The target is an archaeal ankyrin repeat domain-containing protein, or possibly one domain of it. The site on it is made mostly of helices, with a few loop residues, and the binder is a 124-residue nanobody.

Target sequence: MGKARLSEESLRKNILTFSSTGERERFESSMHDYLLSVGNAADLSMPLSTHDPRTPLLCAIAANSETFTKRLLELGVKPTKTELANAALNPRIRKILEARGFAFPR

Starting nanobody: QVQLQESGGGLEQAGDSLRLSCAASGLTVSDFVMGWFRQAPGKEREFVAYISAGDGDTYYTNSVKGRFTISRDNAKNTVYLQMNSLKPEDTAVYYCARVLFIDPDRRGFGFAYWGQGTQVTVSS

Co-folded model of the target and the binder:
């Protein structure tokens, strides 16, 4: 069954929600569709909501999404100190950032 | 629907041990950072311990280091807090949480899901 394309606002809400619940498949579906609309690093480096500090990259790390962690880095998103600290708490995500030469906050 | 259910709290004397449990449903505890927090009467909720995803590195606030151990049982989808050498200042409601992110610059945490809490009371 095909999925109707959601508005950008709805995709932002879904990304935040499924990152929080840890429903990785739903998170990744929403992120895939979101990246079709928003593909530049500057916009992808911004919080998804005025009420939630999480960026797309932090959401991908929190959702345990190796796929979209890699994809956001490929699109040119630079990890913040906060994103690096959180990546360090997940060995598979940590490895992705290490392979790209990032250092982690002590 | 994610649910976290703490249990194991009680009334103890100083020096005693107690183990808290946090049974999770709706998420797999090994995929995420899980933590224990506590709130004493009249105080804000404070960090106690967290366990990282995957291989489970552990982190503790200074006042419990060496006395408390966070762990998890992936088969039971349960996180534990083993509390040894209890002190009256450990008296609090203890909460299990799924930690969304840490903020090392502000020494803070983002949270998605809390349990209802379990009371631990330590008398001298």
């Amino acid at each position: 069954m095909g999925k109707a394309r959601l508005s950008e606002e709805s995709l932002r809400k879904n990304i935040l929600t499924f990152s929080s619940t840890g429903e990785r498949e739903r998170f990744e579906s929403s992120m895939h569709d979101y990246l079709l609309s928003v593909g530049n690093a500057a916009d992808l480096s911004m919080p998804l909501s005025t009420h939630d500090p999480r960026t797309p990259l932090l959401c991908a790390i929190a959702a345990n999404s190796e796929t979209f962690t890699k994809r956001l880095l490929e699109l040119g998103v630079k990890p913040t100190k906060t994103e690096l600290a959180n990546a360090a708490l997940n060995p598979r995500i940590r490895k992705i950032l290490e392979a790209r030469g990032f250092a982690f906050p002590r | 629907q994610v649910q976290l259910q703490e249990s194991g709290g009680g009334l103890e004397q100083a020096g005693d041990s107690l183990r808290l449990s946090c049974a999770a449903s709706g998420l797999t505890v090994s995929d995420f950072v899980m933590g224990w927090f506590r709130q004493a009467p009249g105080k804000e909720r404070e960090f106690v311990a967290y366990i990282s995803a995957g291989d489970g590195d552990t982190y503790y606030t200074n006042s419990v280091k060496g006395r408390f151990t966070i762990s998890r049982d992936n088969a039971k989808n349960t996180v534990y807090l083993q509390m040894n050498s209890l002190k009256p200042e450990d008296t609090a409601v203890y909460y299990c949480a799924r930690v969304l992110f840490i903020d090392p610059d502000r020494r803070g945490f983002g949270f998605a899901y809390w349990g209802q809490g379990t009371q631990v009371t330590v008398s001298s």

All structures, and all gains or losses in binding, are computed rather than measured. Numbering runs sequentially along each chain, without an antibody scheme. Target residues are always marked as such; all others belong to the nanobody, whose binding loops are CDR1, CDR2 and CDR3.

## Two rings and an isoleucine

Phe32 in CDR1 rests against target Gly22 and Ala63. In CDR3, Phe101 meets target Pro53, Arg54 and Leu58, while Ile102 touches target Ala85 and Leu89. Does changing Phe32 to Tyr, Phe101 to Trp and Ile102 to Val weaken or strengthen the association?

It strengthens it, by prediction, and this candidate becomes the working design. Tyr32 adds a hydrogen bond to the backbone of target Gly22, and Trp101 covers the same patch with a larger ring. Val102 loses packing here but keeps a backbone hydrogen bond to target Asn86. Either ring may help, though no substitution can be credited alone.

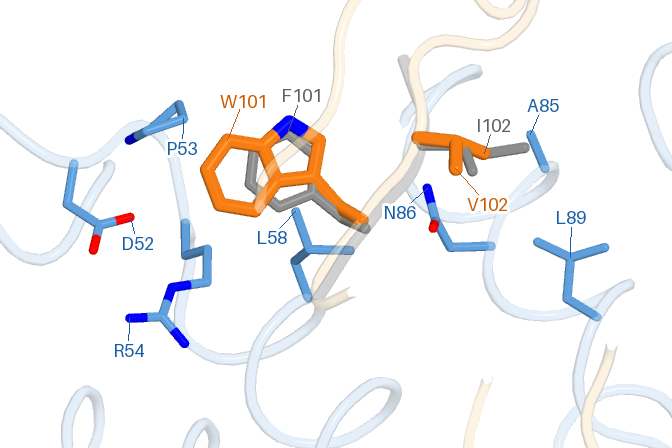
Phe101 to Trp and Ile102 to Val near target Pro53, Arg54, Leu58 and Asn86, with old side chains gray, new ones orange and target residues blue. The close-ups each come from a single predicted structure, whose polar contacts are dashed; the text follows the consensus of the predictions, so the two can differ.

## Positions 57 and 100

Asp57 in CDR2 has no stable contact, and Leu100 in CDR3 touches target Ser20. Would Asp57 to Ile with Leu100 to Val be preferred over the working design?

Yes, it is predicted to bind better, and both substitutions carry forward. Val100 still touches target Ser20 and Ile57 finds no partner, so the contacts leave the gain unexplained.

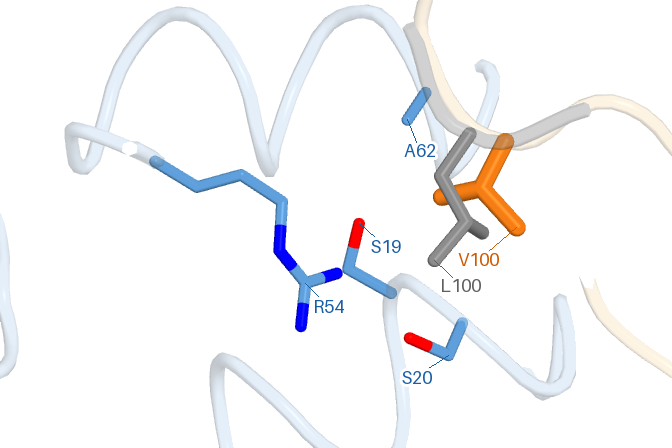
Leu100 to Val beside target Ser19, Ser20, Arg54 and Ala62.

## Serine 52

Ser52 in CDR2 lies against target Leu89. Does Ser52 to Arg outperform the working design?

No, it is predicted to underperform badly. Arg52 still touches that leucine, but Tyr59 loses its contact there and Ala53 its backbone hydrogen bond. The long side chain probably crowds the loop out of position.

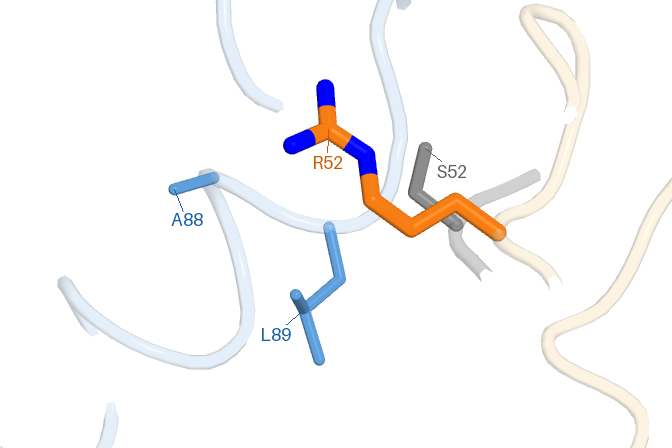
Ser52 to Arg beside target Ala88 and Leu89.

## Glycine 108

Gly108 in CDR3 makes no lasting contact with the target. After Gly108 to Arg, does the nanobody attach better than before?

Yes, modelled attachment improves, and Arg108 joins the working design. It makes no lasting contact either, and Pro104 stops touching target Lys81 and Thr82. Nothing in these contacts accounts for the improvement.

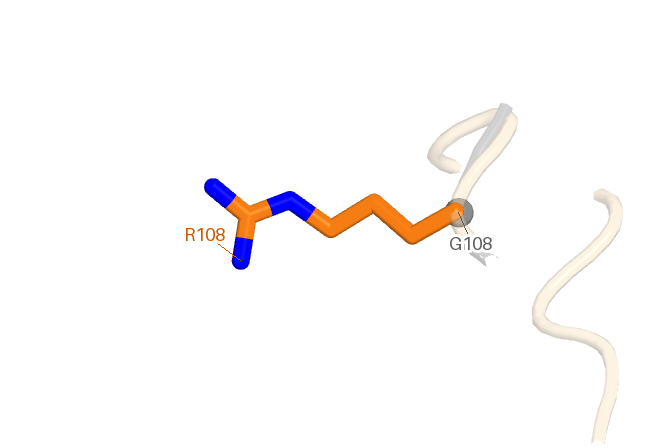
Gly108 to Arg, with no target residue close enough to draw.

## Positions 104 and 112

In CDR3, Pro104 rests on target Ala85 and Ala112 grazes target Ser20. Suppose we change Pro104 to Leu and Ala112 to Gly: what happens to binding?

It is expected to weaken greatly. Gly112 still grazes the serine, but Leu104 has no stable partner, and Val102 loses the contact it makes with target Leu89 in the working design. Removing proline and adding glycine both free the backbone, which may loosen CDR3.

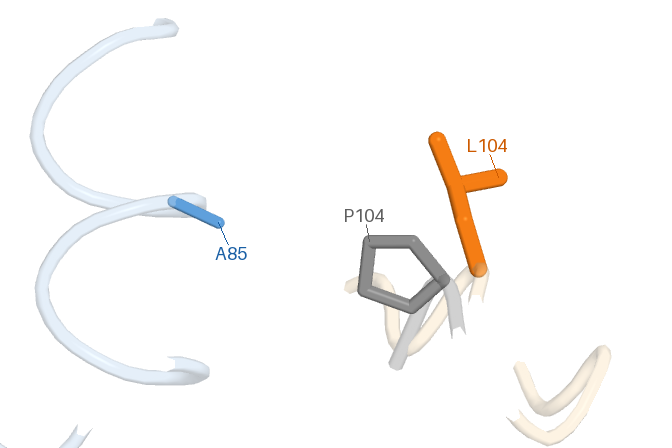
Pro104 to Leu beside target Ala85.

## Across the three loops

Tyr32 hydrogen-bonds to target Gly22, Ala53 contacts target Leu89 and Asn90, and Val100 touches target Ser20. Do Tyr32 to Ser, Ala53 to Leu and Val100 to Leu together weaken or strengthen the association?

They weaken the computed association. Both leucines retain the earlier contacts, but Ser32 loses hold, and Tyr113 loses its hydrogen bond to target Thr21. Serine may be too short to replace tyrosine, though the leucines could share the blame.

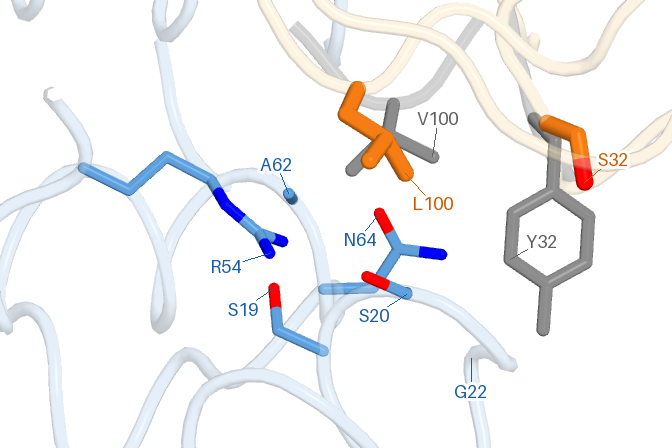
Val100 to Leu and Tyr32 to Ser near target Ser20 and Gly22.

## Positions 59 and 112

Tyr59 in CDR2 leans on target Leu89, while Ala112 brushes target Ser20. Would Tyr59 to Arg with Ala112 to Glu be preferred?

No, the working design is predicted to bind better. Glu112 presses against the serine, Arg59 leaves the leucine and only skims target Arg106, and Tyr32 loses its hydrogen bond. Lost hydrophobic cover, an awkwardly placed charge, or both may be responsible.

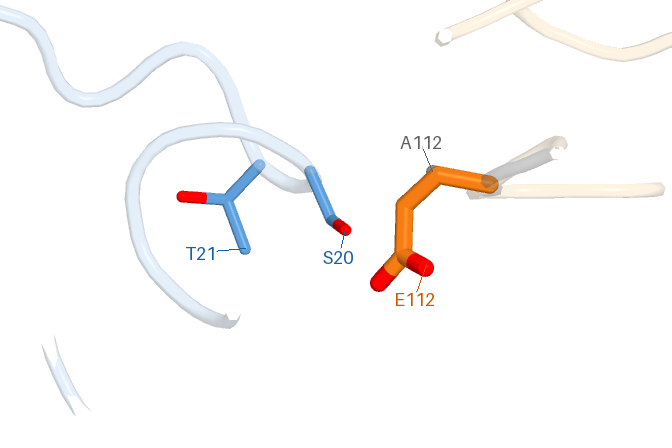
Ala112 to Glu beside target Ser20 and Thr21.

## CDR1 and aspartate 105

The backbone of Asp31 hydrogen-bonds to target Asn64, Tyr32 engages target Gly22, and Asp105 in CDR3 forms a salt bridge with target Lys81. Does combining Asp31 to Asn, Tyr32 to Ala and Asp105 to Pro outperform the working design?

No, it underperforms in the prediction. All three positions lose their contacts. Asp103 now reaches target Thr82 and Arg108 reaches target Pro53, but this packing apparently cannot replace the polar bonds.

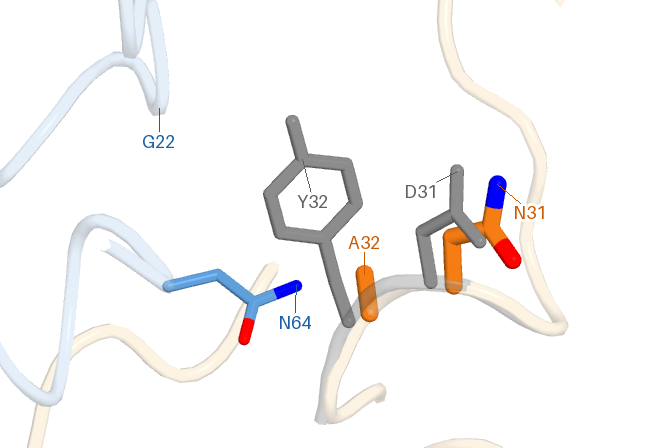
Tyr32 to Ala and Asp31 to Asn near target Gly22 and Asn64.

## Positions 31, 98 and 102

Arg98 in CDR3 hydrogen-bonds to the backbone of target Ser19, Ser20 and Ala62. Asp31 meets target Asn64, and Val102 meets target Asn86 and Leu89. After Asp31 to Glu, Arg98 to Ser and Val102 to Leu, is attachment better?

No, predicted attachment is far poorer, and the nanobody cannot be placed reliably. Losing Arg98 is a plausible cause, since serine cannot span the same backbone groups, but this candidate does not isolate it.

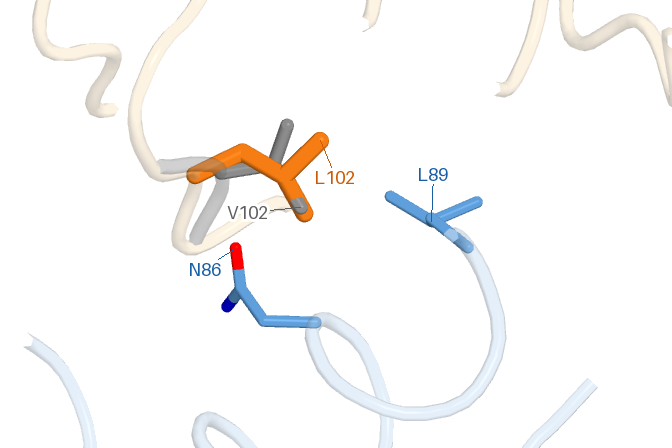
Val102 to Leu beside target Asn86 and Leu89.

## Alanine 112

Ala112 only just reaches target Ser20. Suppose the sole substitution is Ala112 to Asp: what happens?

Predicted binding falls sharply. Asp112 makes fuller contact with the serine, while neighbouring Tyr113 stops resting on target Thr21. As may be true of glutamate, a carboxylate here probably sheds water without finding a compensating partner.

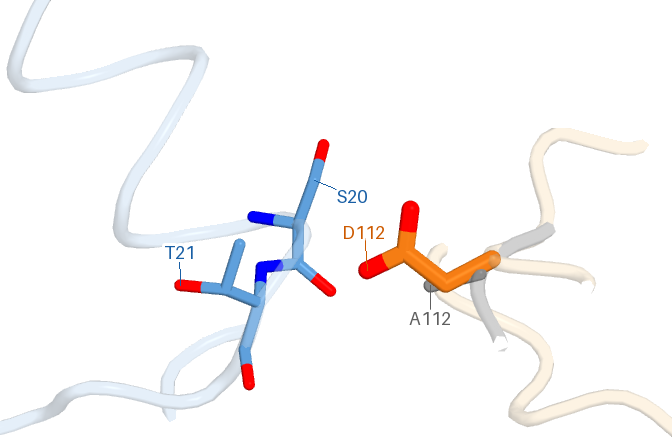
Ala112 to Asp beside target Ser20 and Thr21.

## Two tyrosines and an aspartate

Tyr50 in CDR2 touches target Leu89, Asp105 pairs with target Lys81, and Tyr113 rests on target Thr21 and bonds to its backbone. Do Tyr50 to Thr, Asp105 to Gly and Tyr113 to Glu weaken or strengthen the association?

They greatly weaken it in the model. None of the replacements holds a contact, and Asp31 and Tyr32 lose their hydrogen bonds too. Removing several supports at once probably unsettles the wider interface.

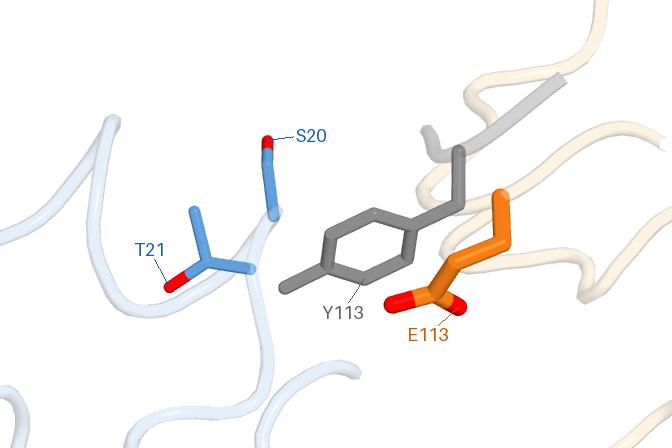
Tyr113 to Glu beside target Ser20 and Thr21.

## Positions 98 and 104

Arg98 bridges target Ser19, Ser20 and Ala62, and Pro104 sits on target Ala85. Would Arg98 to Gly with Pro104 to Leu be preferred?

No, the working design is expected to bind far better, and no dependable arrangement emerges for this candidate. Glycine has no side chain to supply arginine's bonds, although losing the rigid proline may also matter.

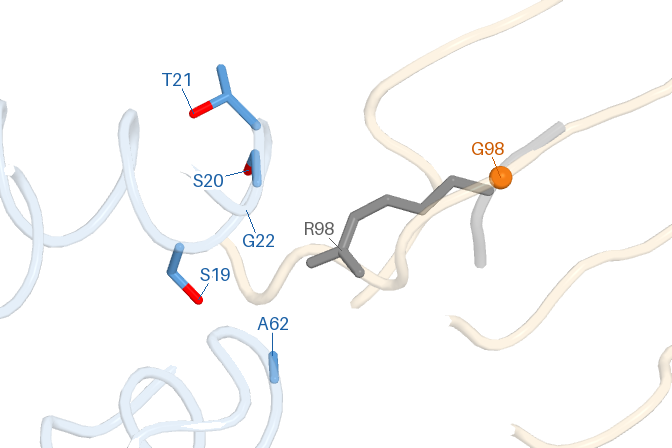
Arg98 to Gly, laid onto the earlier design's pose, near target Ser19, Ser20 and Ala62.

## Positions 98 and 105

Take Arg98 again, with its bonds to the target backbone, and Asp105, the partner of target Lys81. Does Arg98 to Thr with Asp105 to Trp outperform the working design?

No, its computed binding is much weaker. Trp105 spreads over target Lys81, Thr82, Ala85 and Pro105, but the salt bridge is gone, Thr98 has no stable contact, and CDR1 loses its hydrogen bonds. Broader packing seems a poor exchange for these polar interactions.

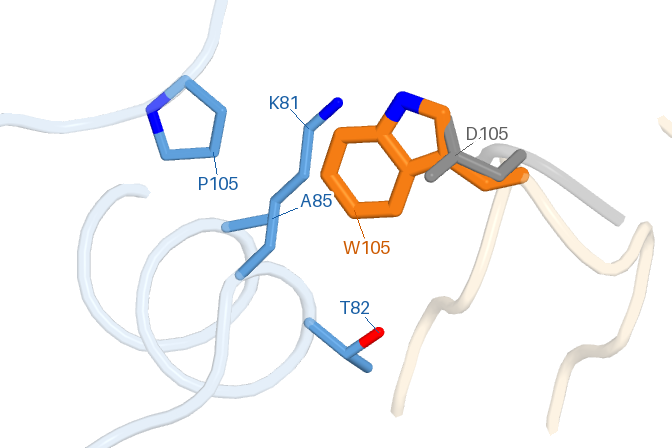
Asp105 to Trp among target Lys81, Thr82, Ala85 and Pro105.

## Aspartate 105

Asp105 offers its negative charge to target Lys81. After Asp105 to Glu, does the nanobody attach better?

No, it is predicted to attach about as before, so Asp105 stays. Glu105 preserves the salt bridge, suggesting that the flexible lysine accommodates either length of acid.

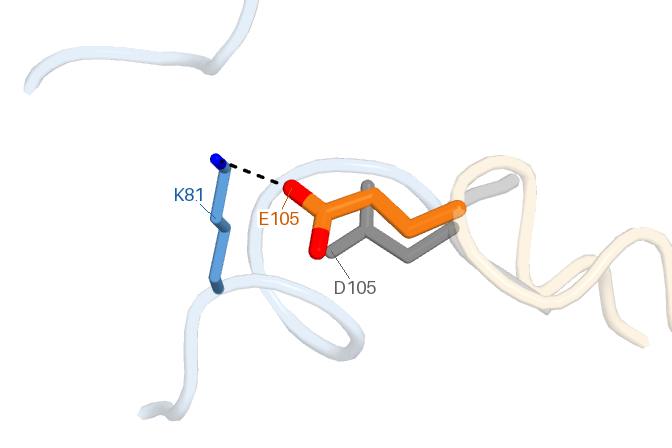
Asp105 to Glu beside target Lys81.

## Positions 54, 100 and 112

Gly54 in CDR2 skims target Pro91, while Val100 touches target Ser20 and Ala112 grazes it. Suppose we introduce Gly54 to Gln, Val100 to Leu and Ala112 to Leu: what follows?

Binding is expected to weaken markedly. All three larger residues lie against those same partners, yet Tyr113 loses its hydrogen bond to target Thr21. Two leucines around one serine may overcrowd this corner, though Gln54 could contribute.

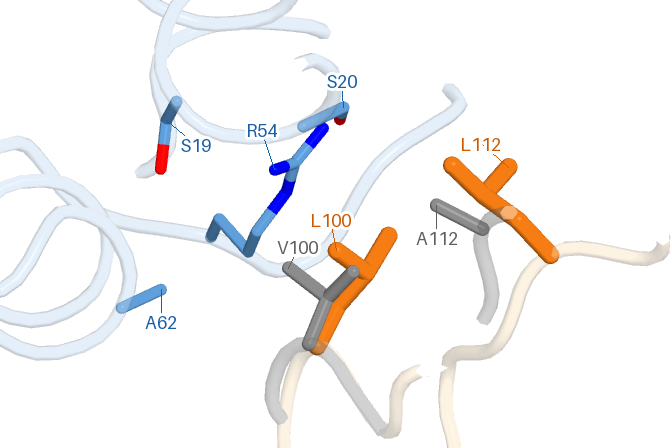
Val100 to Leu and Ala112 to Leu near target Ser19, Ser20, Arg54 and Ala62.

## Tyrosine 113

Tyr113 both touches and hydrogen-bonds to target Thr21. Does Tyr113 to Thr weaken or strengthen the association?

It weakens the predicted association. Thr113 keeps neither interaction, presumably because its hydroxyl lacks tyrosine's reach. New contacts from Trp114 to target Thr21 and Val100 to target Arg54 do not appear to compensate.

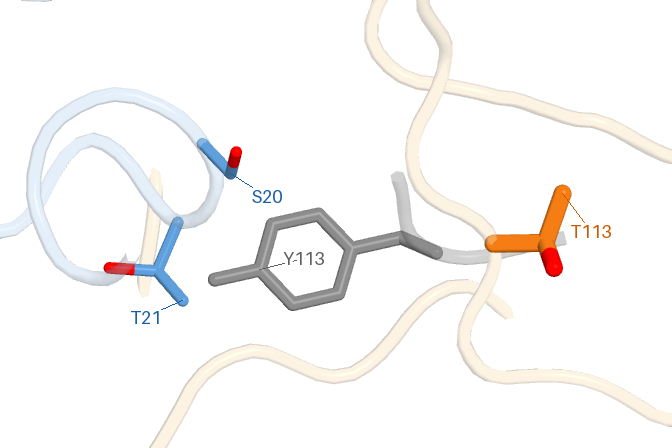
Tyr113 to Thr beside target Ser20 and Thr21.

## Tyrosine 59

Tyr59 is among the residues surrounding target Leu89. Would Tyr59 to His be preferred?

No, neither is predicted to bind better, and Tyr59 stays. His59 keeps the contact that arginine lost, so a smaller aromatic ring seems sufficient.

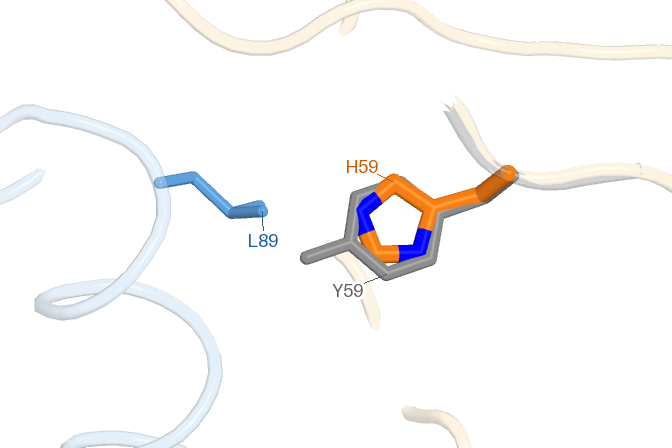
Tyr59 to His beside target Leu89.

## Alanine 53

Ala53 in CDR2 bonds backbone to backbone with target Leu89 and touches target Asn90. Does Ala53 to Glu outperform the working design?

No, it falls far behind in modelled binding. Glu53 keeps both contacts and adds hydrogen bonds to target Asn64 and Asn90. However, Asp31 and Tyr32 lose their hydrogen bonds, and Pro104 leaves target Ala85. Glutamate may displace CDR1 by competing for target Asn64.

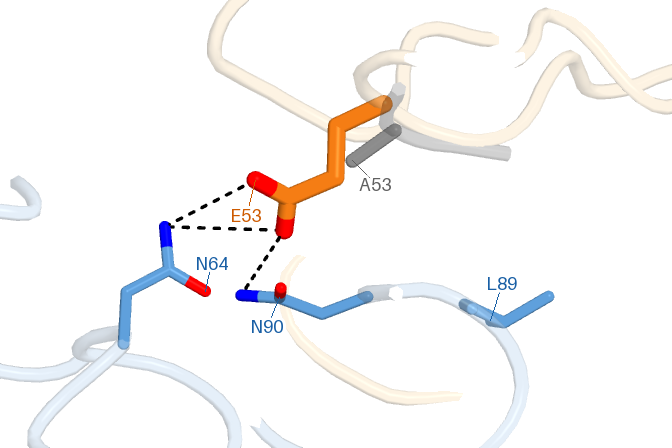
Ala53 to Glu among target Asn64, Leu89 and Asn90.

## What the target wants

The best design overall is the fourth candidate, carrying Phe32 to Tyr, Asp57 to Ile, Leu100 to Val, Phe101 to Trp, Ile102 to Val and Gly108 to Arg. It is predicted to bind far better than the start, with a confidently modelled interface.

Final nanobody: QVQLQESGGGLEQAGDSLRLSCAASGLTVSDYVMGWFRQAPGKEREFVAYISAGDGITYYTNSVKGRFTISRDNAKNTVYLQMNSLKPEDTAVYYCARVVWVDPDRRRFGFAYWGQGTQVTVSS

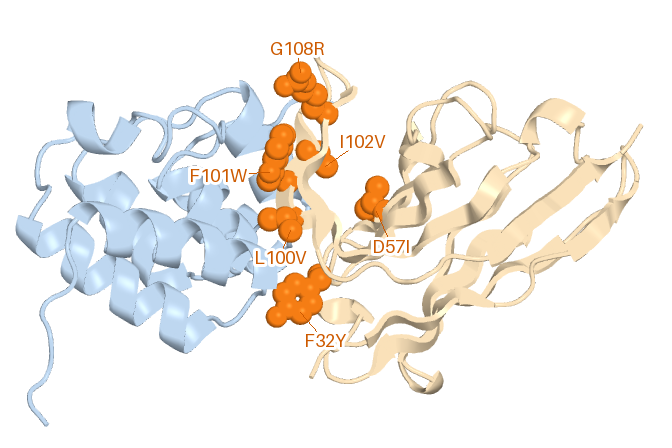
The whole final complex, with the target pale blue, the binder pale orange and side chains that differ from the start as orange spheres.

The predictions favor side chains that can hydrogen-bond to the target's backbone: Tyr32, Arg98 and Tyr113. Every candidate lacking Arg98 fares far worse, although each carries other substitutions too. Around target Leu89, they favor the enclosure formed by Val33, Tyr50, Val102 and a ring at 59, with small residues at 52 and 53. In CDR3, the favored design sets Trp101 against target Pro53, Arg54 and Leu58, and retains Pro104 and an acid at 105 for target Lys81. Compact Val100 and Ala112 sit beside target Ser20, while Arg108 helps for reasons the contacts do not reveal.

The predictions argue against arginine at 52, glutamate at 53, acids at 112 and shortening Tyr113. On this target, an added contact is no promise of better predicted binding, especially when it disturbs the hydrogen bonds already in place.